# Fitting a nanobody to an arsenate reductase

A lone arginine sits on a helix at one side of our binding site, the only basic residue in a patch of hydrophobic strands and acidic loops. The target is an arsenate reductase (glutaredoxin) from Actinomycetota, and the binder is a nanobody.

Target sequence: MDPVTVFHNPRCSKSRGALELLRARGIEPVVVEYLKDPLDRAGLERILGATGVAPAALVRNDGRFRELGLDRADCATREQVVGVLLAHPELMERPVVFVGERAVIARPPEKVAELLD

Starting nanobody: QVQLVESGGGLVQAGGSLRLSCAASGFTSSIFFMYWYRQAPGKEREWVAAILAGFNRIEYADSVKGRFTISRDNAKNTVYLQMNSLKPEDTAVYYCYVQDSRSYWGQGTQVTVSA

Here is the predicted structure of the unmutated complex.
């Protein structure tokens, strides 16, 4: 019965997949399109804390990362990762799903089920 | 300990307004996730408005955008839901939900919107 919040990118298949799984279970989440209104430092830090992922795992290693001339060696610490994601919100790994204050990066989307049971 | 007391429900004609209150006591945390949910007869409980305080955001369900406003008075530890332009479809029991390190639900307050 805990509320569910999804940090969503509509262009991401895993992000759409997580919403589909929640809705198939009769759960309508709060959907935050973080690219329309990017997260601040406190929000990014909360995601790192709640997911418990190594900071580097929150930064995507994709073509956009390369286009920006970024180096994975500079995305290792919490402070480095928060700085990168403040400047380049599109690089945040998604979807991030909260159930209450517990969270996962739902890749694959089925990881959402870990928070529900 | 922590208590949530909802008030402000009632009977109103379509097009009218109501303001729901959720008075919260016993909280000491600086972090709140605060929601208003509703449950119509025979339907699943659904969220309508949320303050995601940890993310400095307010979100609304599509069905209430532009009509409902969620707000918070930290001095009074109270969460409000201003409901304008009410429709019969808004008839439901409205629940306050607050999360700190733990989850708390209110008892609910009935809102009935007559045609």
């Amino acid at each position: 019965m805990d509320p569910v919040t999804v940090f969503h990118n509509p262009r991401c298949s895993k992000s759409r997949g997580a919403l589909e799984l929640l809705r198939a279970r009769g759960i309508e989440p709060v959907v935050v399109e973080y690219l329309k209104d990017p997260l601040d430092r406190a929000g990014l830090e909360r995601i790192l804390g709640a997911t418990g992922v190594a900071p580097a795992a929150l930064v995507r290693n994709d073509g956009r990362f390369r286009e920006l001339g970024l180096d994975r060696a500079d995305c290792a610490t919490r402070e480095q990762v928060v700085g990168v994601l403040l400047a380049h919100p599109e690089l945040m790994e998604r979807p991030v799903v909260f159930v209450g204050e517990r969270a996962v990066i739902a890749r694959p989307p089925e990881k959402v089920a870990e928070l529900l049971d | 300990q922590v208590q949530l007391v909802e008030s402000g429900g009632g009977l109103v004609q379509a097009g009218g307004s109501l303001r729901l209150s959720c008075a919260a006591s016993g909280f000491t945390s600086s972090i709140f996730f605060m929601y208003w949910y509703r449950q119509a007869p025979g339907k699943e409980r659904e969220w309508v408005a949320a303050i995601l305080a940890g993310f400095n955001r307010i979100e609304y369900a599509d069905s209430v955008k532009g009509r409902f406003t969620i707000s918070r008075d930290n001095a009074k530890n109270t969460v409000y839901l201003q409901m304008n332009s009410l429709k019969p479809e808004d008839t439901a029991v409205y629940y306050c939900y607050v999360q700190d390190s733990r989850s708390y639900w209110g008892q609910g307050t009935q809102v009935t919107v007559s045609a």

Every structure and binding outcome here is a computed prediction, with no measurement behind it. Numbering runs sequentially along each chain, without an antibody scheme. Each mutant is built on, and compared with, the best design so far: the incumbent.

## 1. F55->W and E59->F

Both mutations are in CDR2. The binder's F55 nestles among the target's F7, L39, G43, R46, I47 and F98, while E59 lies against target V30 and V32.

Carrying F55->W and E59->F, the binder is predicted to form a stronger interaction than the starting design, and becomes the incumbent. W55 keeps target F7 and L39, F59 covers the same valines, and CDR3 gains hydrogen bonds to target R46 and G100. Larger rings plausibly suit this greasy surface, but neither mutation can be credited alone.

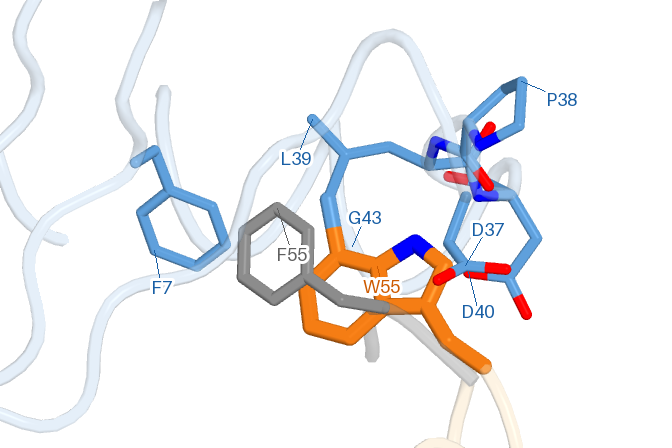
F55->W near target F7, L39 and G43, with the old binder laid onto the new pose, the old side chain gray, the new one orange and target residues blue. The close-ups each come from a single predicted structure, whose polar contacts are dashed; a bond that most other predictions lack is treated as absent in the text.

## 2. F59->E and Y97->P

F59->E restores the glutamate beside target V30 and V32. Y97->P replaces a CDR3 ring resting on target P3.

The pair greatly improves predicted affinity and is carried forward. The pose shifts: P97 still meets target P3, E59 touches V30, and the binder's F32 and F33 gain contacts with target E101 and G100. The compact proline may let the binder settle differently, though it is not tested alone.

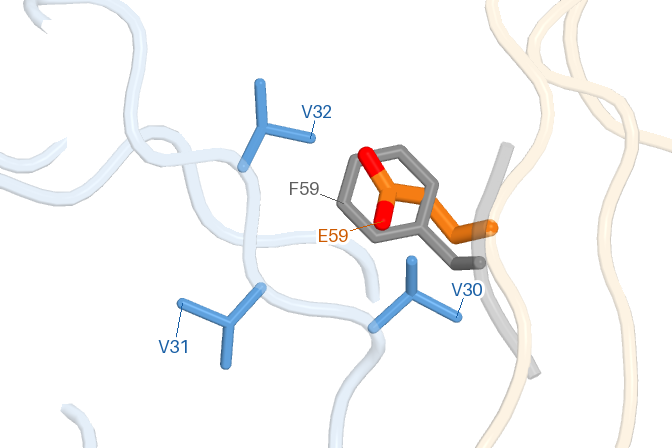
F59->E beside target V30, V31 and V32.

## 3. F33->L and D100->I

F33, in CDR1, lies across target T5, F98 and G100. D100, in CDR3, has no consistent partner.

If we introduce F33->L and D100->I, we see much looser predicted binding. L33 only grazes target G100, and I100 brushes G100 and E101. Leucine probably cannot span the surface that the flat ring covers.

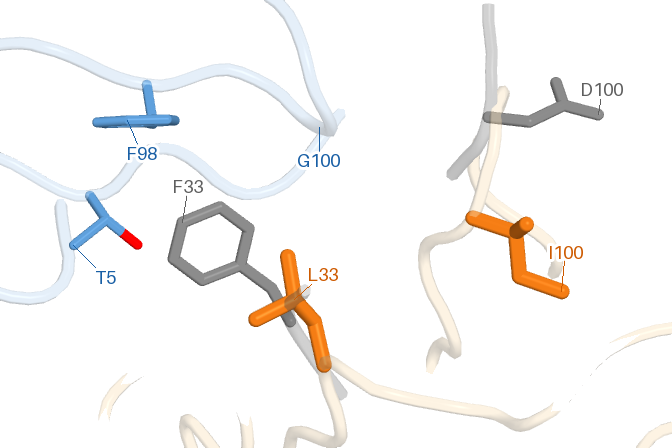
F33->L and D100->I near target T5, F98 and G100.

## 4. F32->Q and Y35->W

In CDR1, F32 leans on target F98 and E101. Y35 covers target P3 and V30 and hydrogen-bonds to T5.

In terms of predicted binding, F32->Q with Y35->W is a long step backward. Q32 finds no lasting contact, W35 retains only target P3, and the binder's F33 loses its footing. Glutamine may be too polar here, or tryptophan too bulky.

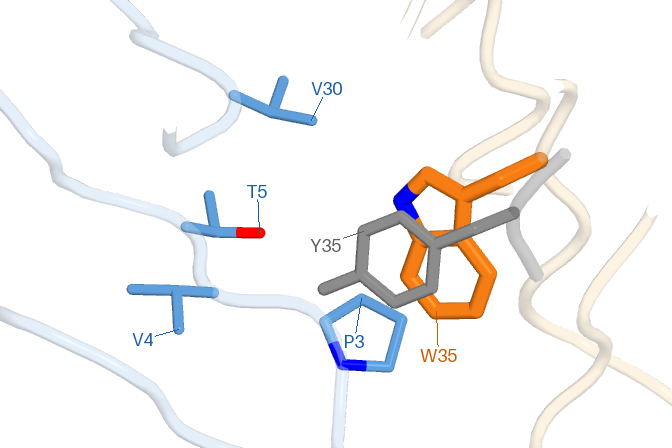
Y35->W beside target P3, V4, T5 and V30.

## 5. R57->K and S101->A

R57, in CDR2, forms a salt bridge with target D37 and hydrogen-bonds to the backbone of D37 and P38. S101, in CDR3, makes no regular contact.

The R57->K, S101->A form is expected to grip the target far less tightly, and it has no reliable pose. Lysine keeps the charge but lacks arginine's fan of hydrogen-bond donors, which this loop may require.

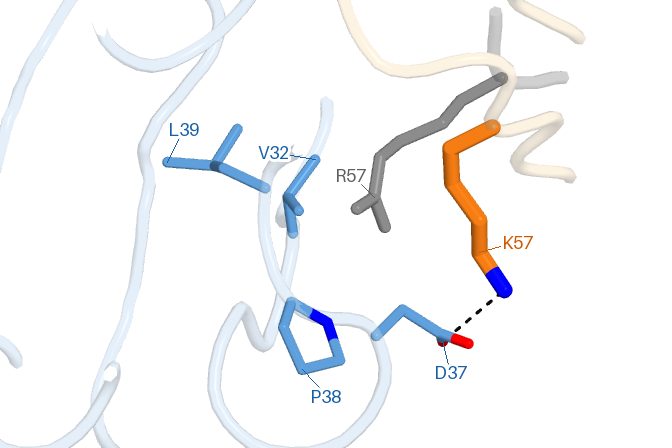
R57->K near target V32, D37, P38 and L39.

## 6. F33->M, A50->S and R57->H

F33 bridges target T5, F98 and G100, A50 in CDR2 touches target V30, and R57 holds target D37.

The variant with F33->M, A50->S and R57->H shows sharply reduced predicted binding, with no dependable placement. It gives up a ring, puts a hydroxyl beside a valine and probably forfeits the salt bridge. Any of these could be responsible.

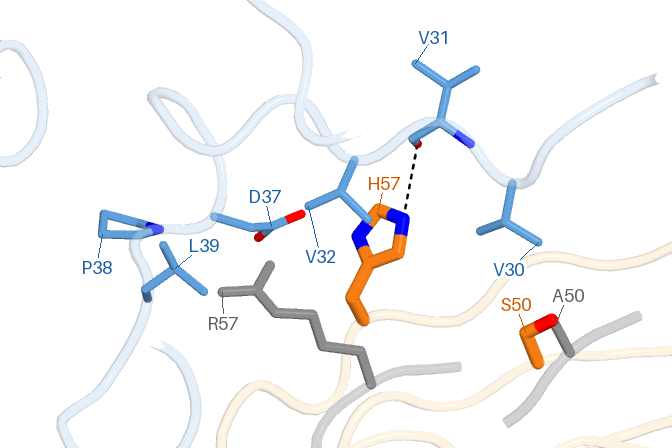
R57->H and A50->S near target V30, V32, D37 and P38.

## 7. F32->Y, L52->Q and S101->A

F32 rests on target F98 and E101, and L52 in CDR2 skims target T5, V30 and V32. S101 has no settled partner.

Carrying F32->Y, L52->Q and S101->A, the binder forms a far weaker modelled interaction than the incumbent. Its position is too uncertain to read contacts from, but extra polar groups beside hydrophobic residues are a plausible cost.

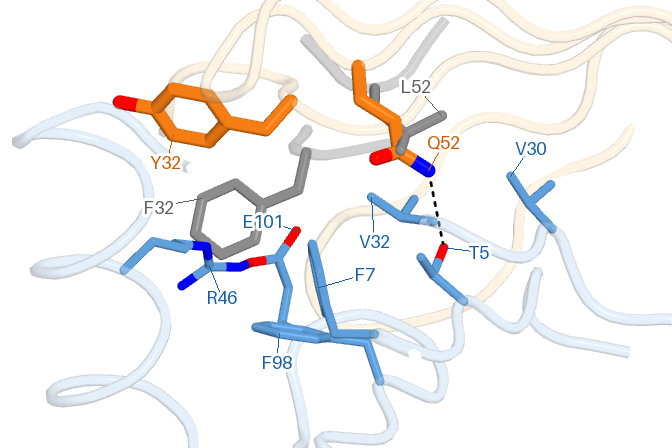
F32->Y and L52->Q near target T5, V30, V32, F98 and E101.

## 8. G54->I and P97->Y

G54, in CDR2, hydrogen-bonds through its backbone to target R46. P97 sits on target P3.

Together, G54->I and P97->Y severely weaken predicted affinity, leaving no trustworthy pose. Branched isoleucine may distort a turn that glycine makes easily. Tyrosine, accommodated in earlier designs, also reverses part of mutant 2's gain in compactness.

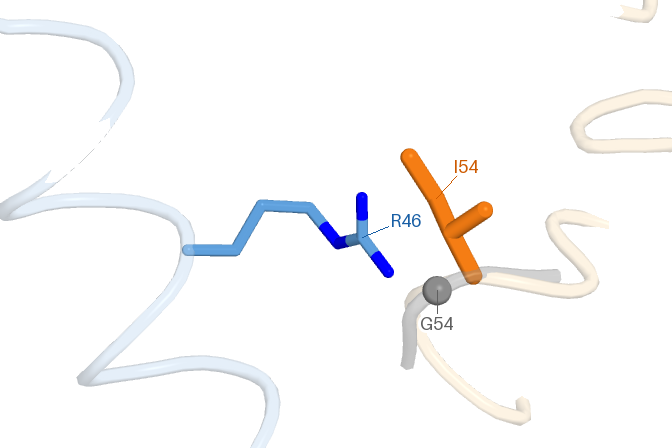
G54->I beside target R46.

## 9. G54->R and W55->S

G54's backbone meets target R46. In the incumbent's pose, W55 presses against target F7, G43, R46 and F98 and hydrogen-bonds to the G43 backbone.

With G54->R and W55->S introduced, we expect much looser binding, and no convincing complex emerges. Serine would leave the hydrophobic hollow largely empty, while the new arginine could repel target R46.

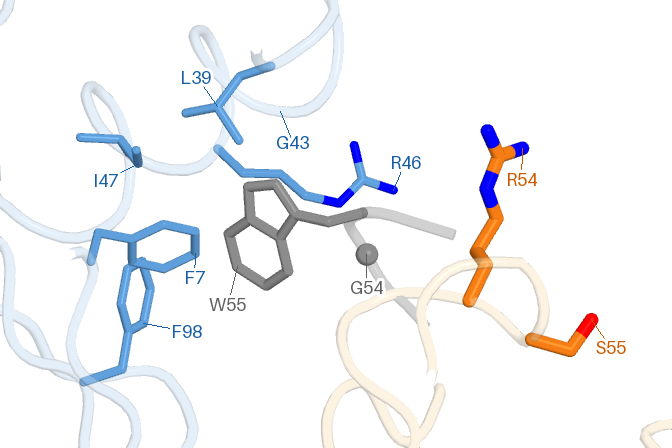
W55->S and G54->R, laid onto the incumbent's pose, near target F7, G43, R46 and F98.

## 10. S29->E, F32->Y and Y35->T

All three are in CDR1. S29 grazes target E101, F32 contacts target F98 and E101, and Y35 meets target P3, T5 and V30.

For predicted binding, the combination of S29->E, F32->Y and Y35->T falls far behind the incumbent. The pose is unresolved. Threonine likely covers too little of target P3, and glutamate brings like charge toward E101.

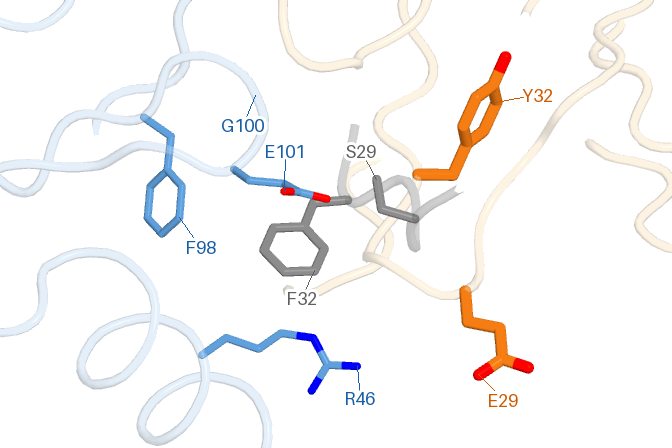
F32->Y and S29->E, laid onto the incumbent's pose, near target R46, F98 and E101.

## 11. F33->Q, W55->H and Q99->V

F33 and W55 both lean on target F98 and its surroundings. Q99, in CDR3, hydrogen-bonds to the backbone of target P3 and G100.

The form with F33->Q, W55->H and Q99->V is predicted to hold on far less tightly, without a credible pose. Both hydrophobic rings give way to smaller, more polar groups, and valine's side chain cannot hydrogen-bond, so the damage may be shared.

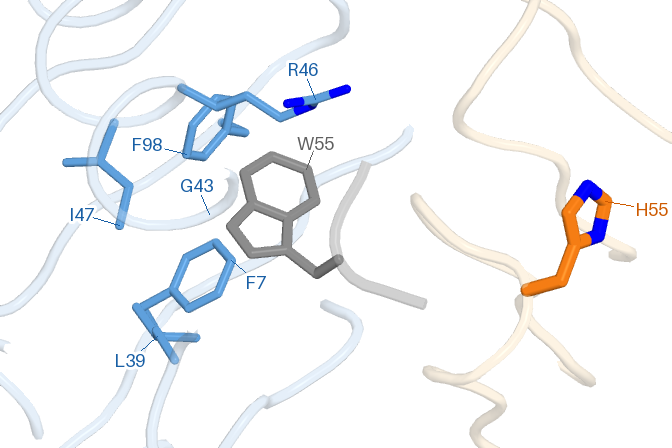
W55->H, laid onto the incumbent's pose, near target F7, G43, R46 and F98.

## 12. S30->Q and L52->G

S30, in CDR1, just reaches target E101. L52 lightly touches target T5, V30 and V32.

The S30->Q, L52->G variant shows greatly reduced computed binding and no well-defined placement. Such faint contacts do not explain the loss. Perhaps leucine supports the shape of CDR2, which glycine would loosen.

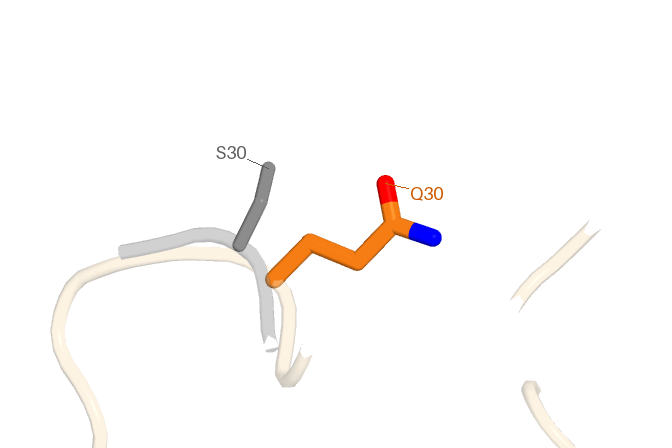
S30->Q, laid onto the incumbent's pose, with no target residue close enough to draw.

## 13. S29->G and S30->K

Both CDR1 serines sit at the rim, in glancing contact with target E101.

Carrying S29->G and S30->K, the binder forms a predicted interaction that roughly matches the incumbent's, so the incumbent stays. Both new residues still only brush target E101, and the lysine gains no salt bridge. This apparent tolerance points toward L52->G as the problem in mutant 12.

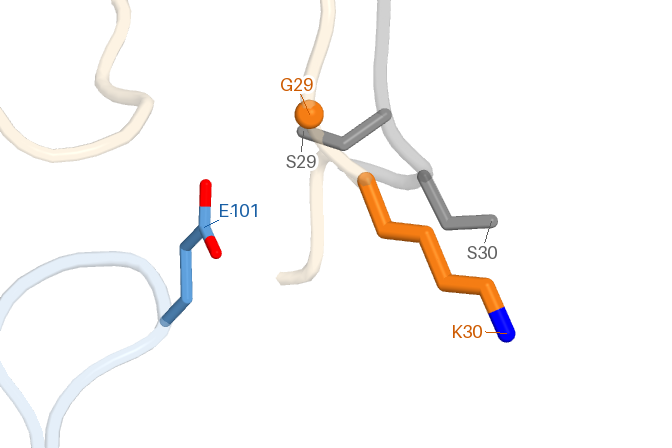
S30->K and S29->G near target E101.

## 14. L52->Q and D100->N

L52 skims target T5, V30 and V32, while D100 has no stable target contact.

L52->Q with D100->N markedly weakens predicted affinity, and the pose becomes unreliable. Every mutant that replaces L52 has fared this way, suggesting it matters more than its contacts imply, though each carries other mutations.

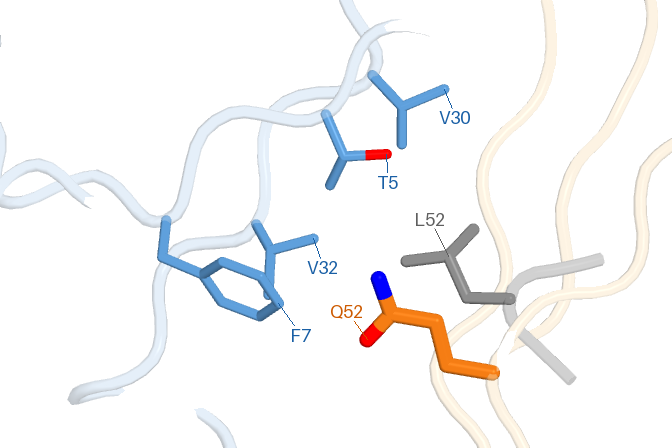
L52->Q near target T5, F7, V30 and V32.

## 15. F32->L, Y35->F and S103->T

F32 lies against target F98 and E101. Y35 covers target P3 and V30 and hydrogen-bonds to T5, while S103 in CDR3 hydrogen-bonds to target D2.

If we introduce F32->L, Y35->F and S103->T, we see tighter predicted binding, and this mutant becomes the incumbent. L32 contacts target R46 and E101. F35 keeps target P3 and V30, so the bond to T5 seems dispensable. T103 retains the bond to target D2 and adds contact with P3.

The binder's D100 also gains a backbone-to-backbone hydrogen bond with target E101. Modest, more hydrophobic replacements may fit more snugly, but their contributions cannot be separated.

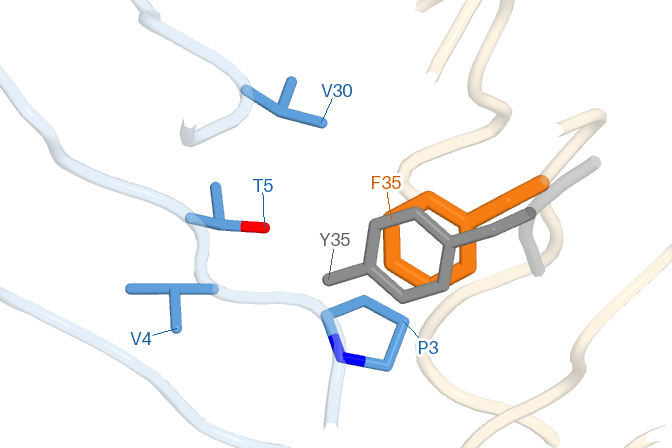
Y35->F beside target P3, V4, T5 and V30.

## 16. F35->V and D100->L

F35 spans target P3 and V30, and D100 pairs its backbone with that of target E101.

In predicted binding, F35->V with D100->L is a step backward. V35 reaches only target V30, L100 loses the backbone pairing, and the binder's P97 slips off target P3. Valine seems too short to bridge the patch.

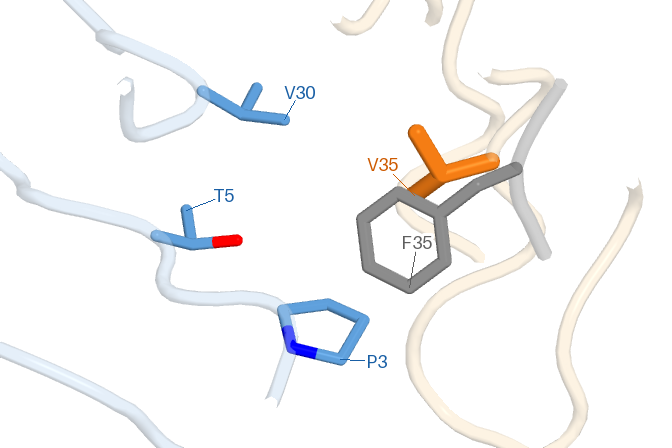
F35->V near target P3, T5 and V30.

## 17. F33->L and S101->G

F33 covers target T5, F98 and G100, and S101 now rests against target E101.

The F33->L, S101->G form is modelled to grip far less tightly. L33 has no persistent contact, G101 merely grazes target E101, and the binder's P97 and Q99 lose their hold on target P3. The echo of mutant 3, with a different companion mutation, implicates the missing ring.

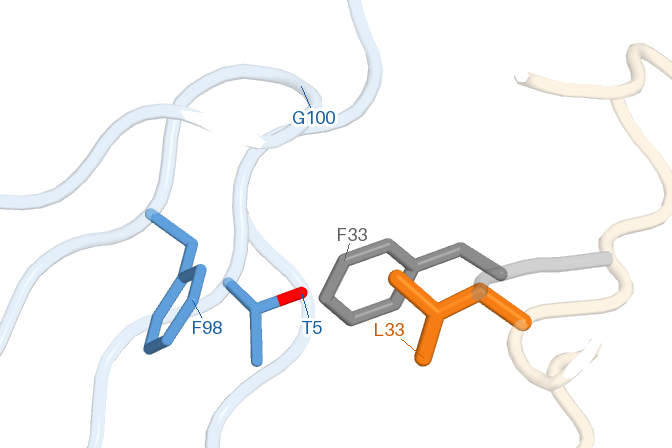
F33->L near target T5, F98 and G100.

## 18. E59->R, Q99->L and D100->Q

E59 lies on target V30 and V32. Q99 hydrogen-bonds to the backbone of target P3 and G100, and D100 to that of target E101.

The variant with E59->R, Q99->L and D100->Q shows much reduced predicted binding and cannot be placed with confidence. Leucine cannot reproduce glutamine's side-chain hydrogen bonds, a likely cost, although the charge reversal may contribute.

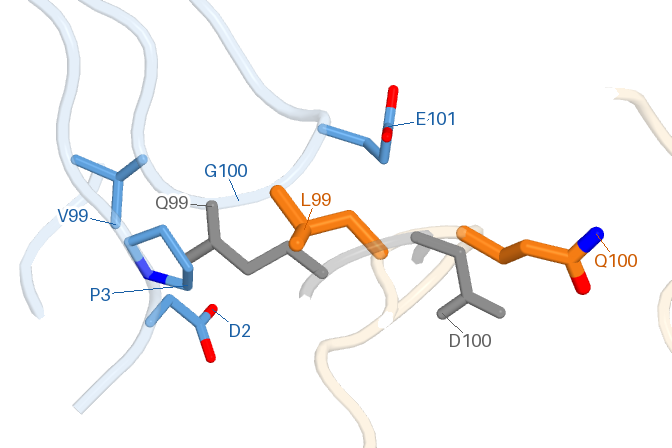
Q99->L and D100->Q near target D2, P3, G100 and E101.

## What this target wants

The best design is mutant 15, carrying F32->L, Y35->F, F55->W, Y97->P and S103->T. It is predicted to bind far better than the start, with a confidently modelled interface.

Final nanobody: QVQLVESGGGLVQAGGSLRLSCAASGFTSSILFMFWYRQAPGKEREWVAAILAGWNRIEYADSVKGRFTISRDNAKNTVYLQMNSLKPEDTAVYYCPVQDSRTYWGQGTQVTVSA

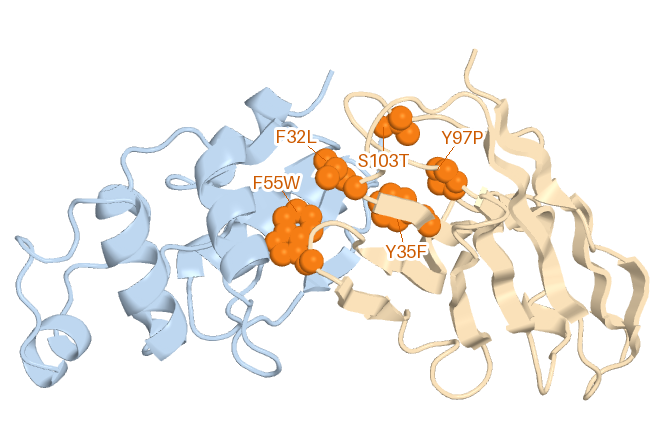
The final complex, with the target pale blue, the binder pale orange and side chains that differ from the start as orange spheres.

The predictions favor an aromatic core on the binder: F33 over target T5, F98 and G100, F35 across P3 and V30, and W55 between F7, F98 and the R46 helix. Around it they favor a hydrophobic residue at 32, leucine at 52, glycine at 54 and a compact proline at 97. Framework residues Y37, W47 and W105 add packing around target P3 and P29.

Polar anchors complete the modelled interface: R57 for target D37, Q99 for the P3 and G100 backbone, and a small hydroxyl side chain at 103 for D2. Binder positions 29 and 30 appear to have some freedom.

The predictions argue against removing the core rings, putting polar groups at 32 or 52, adding bulk at 54, or replacing R57 or Q99. Since the mutations always come in groups, each of these preferences remains an inference.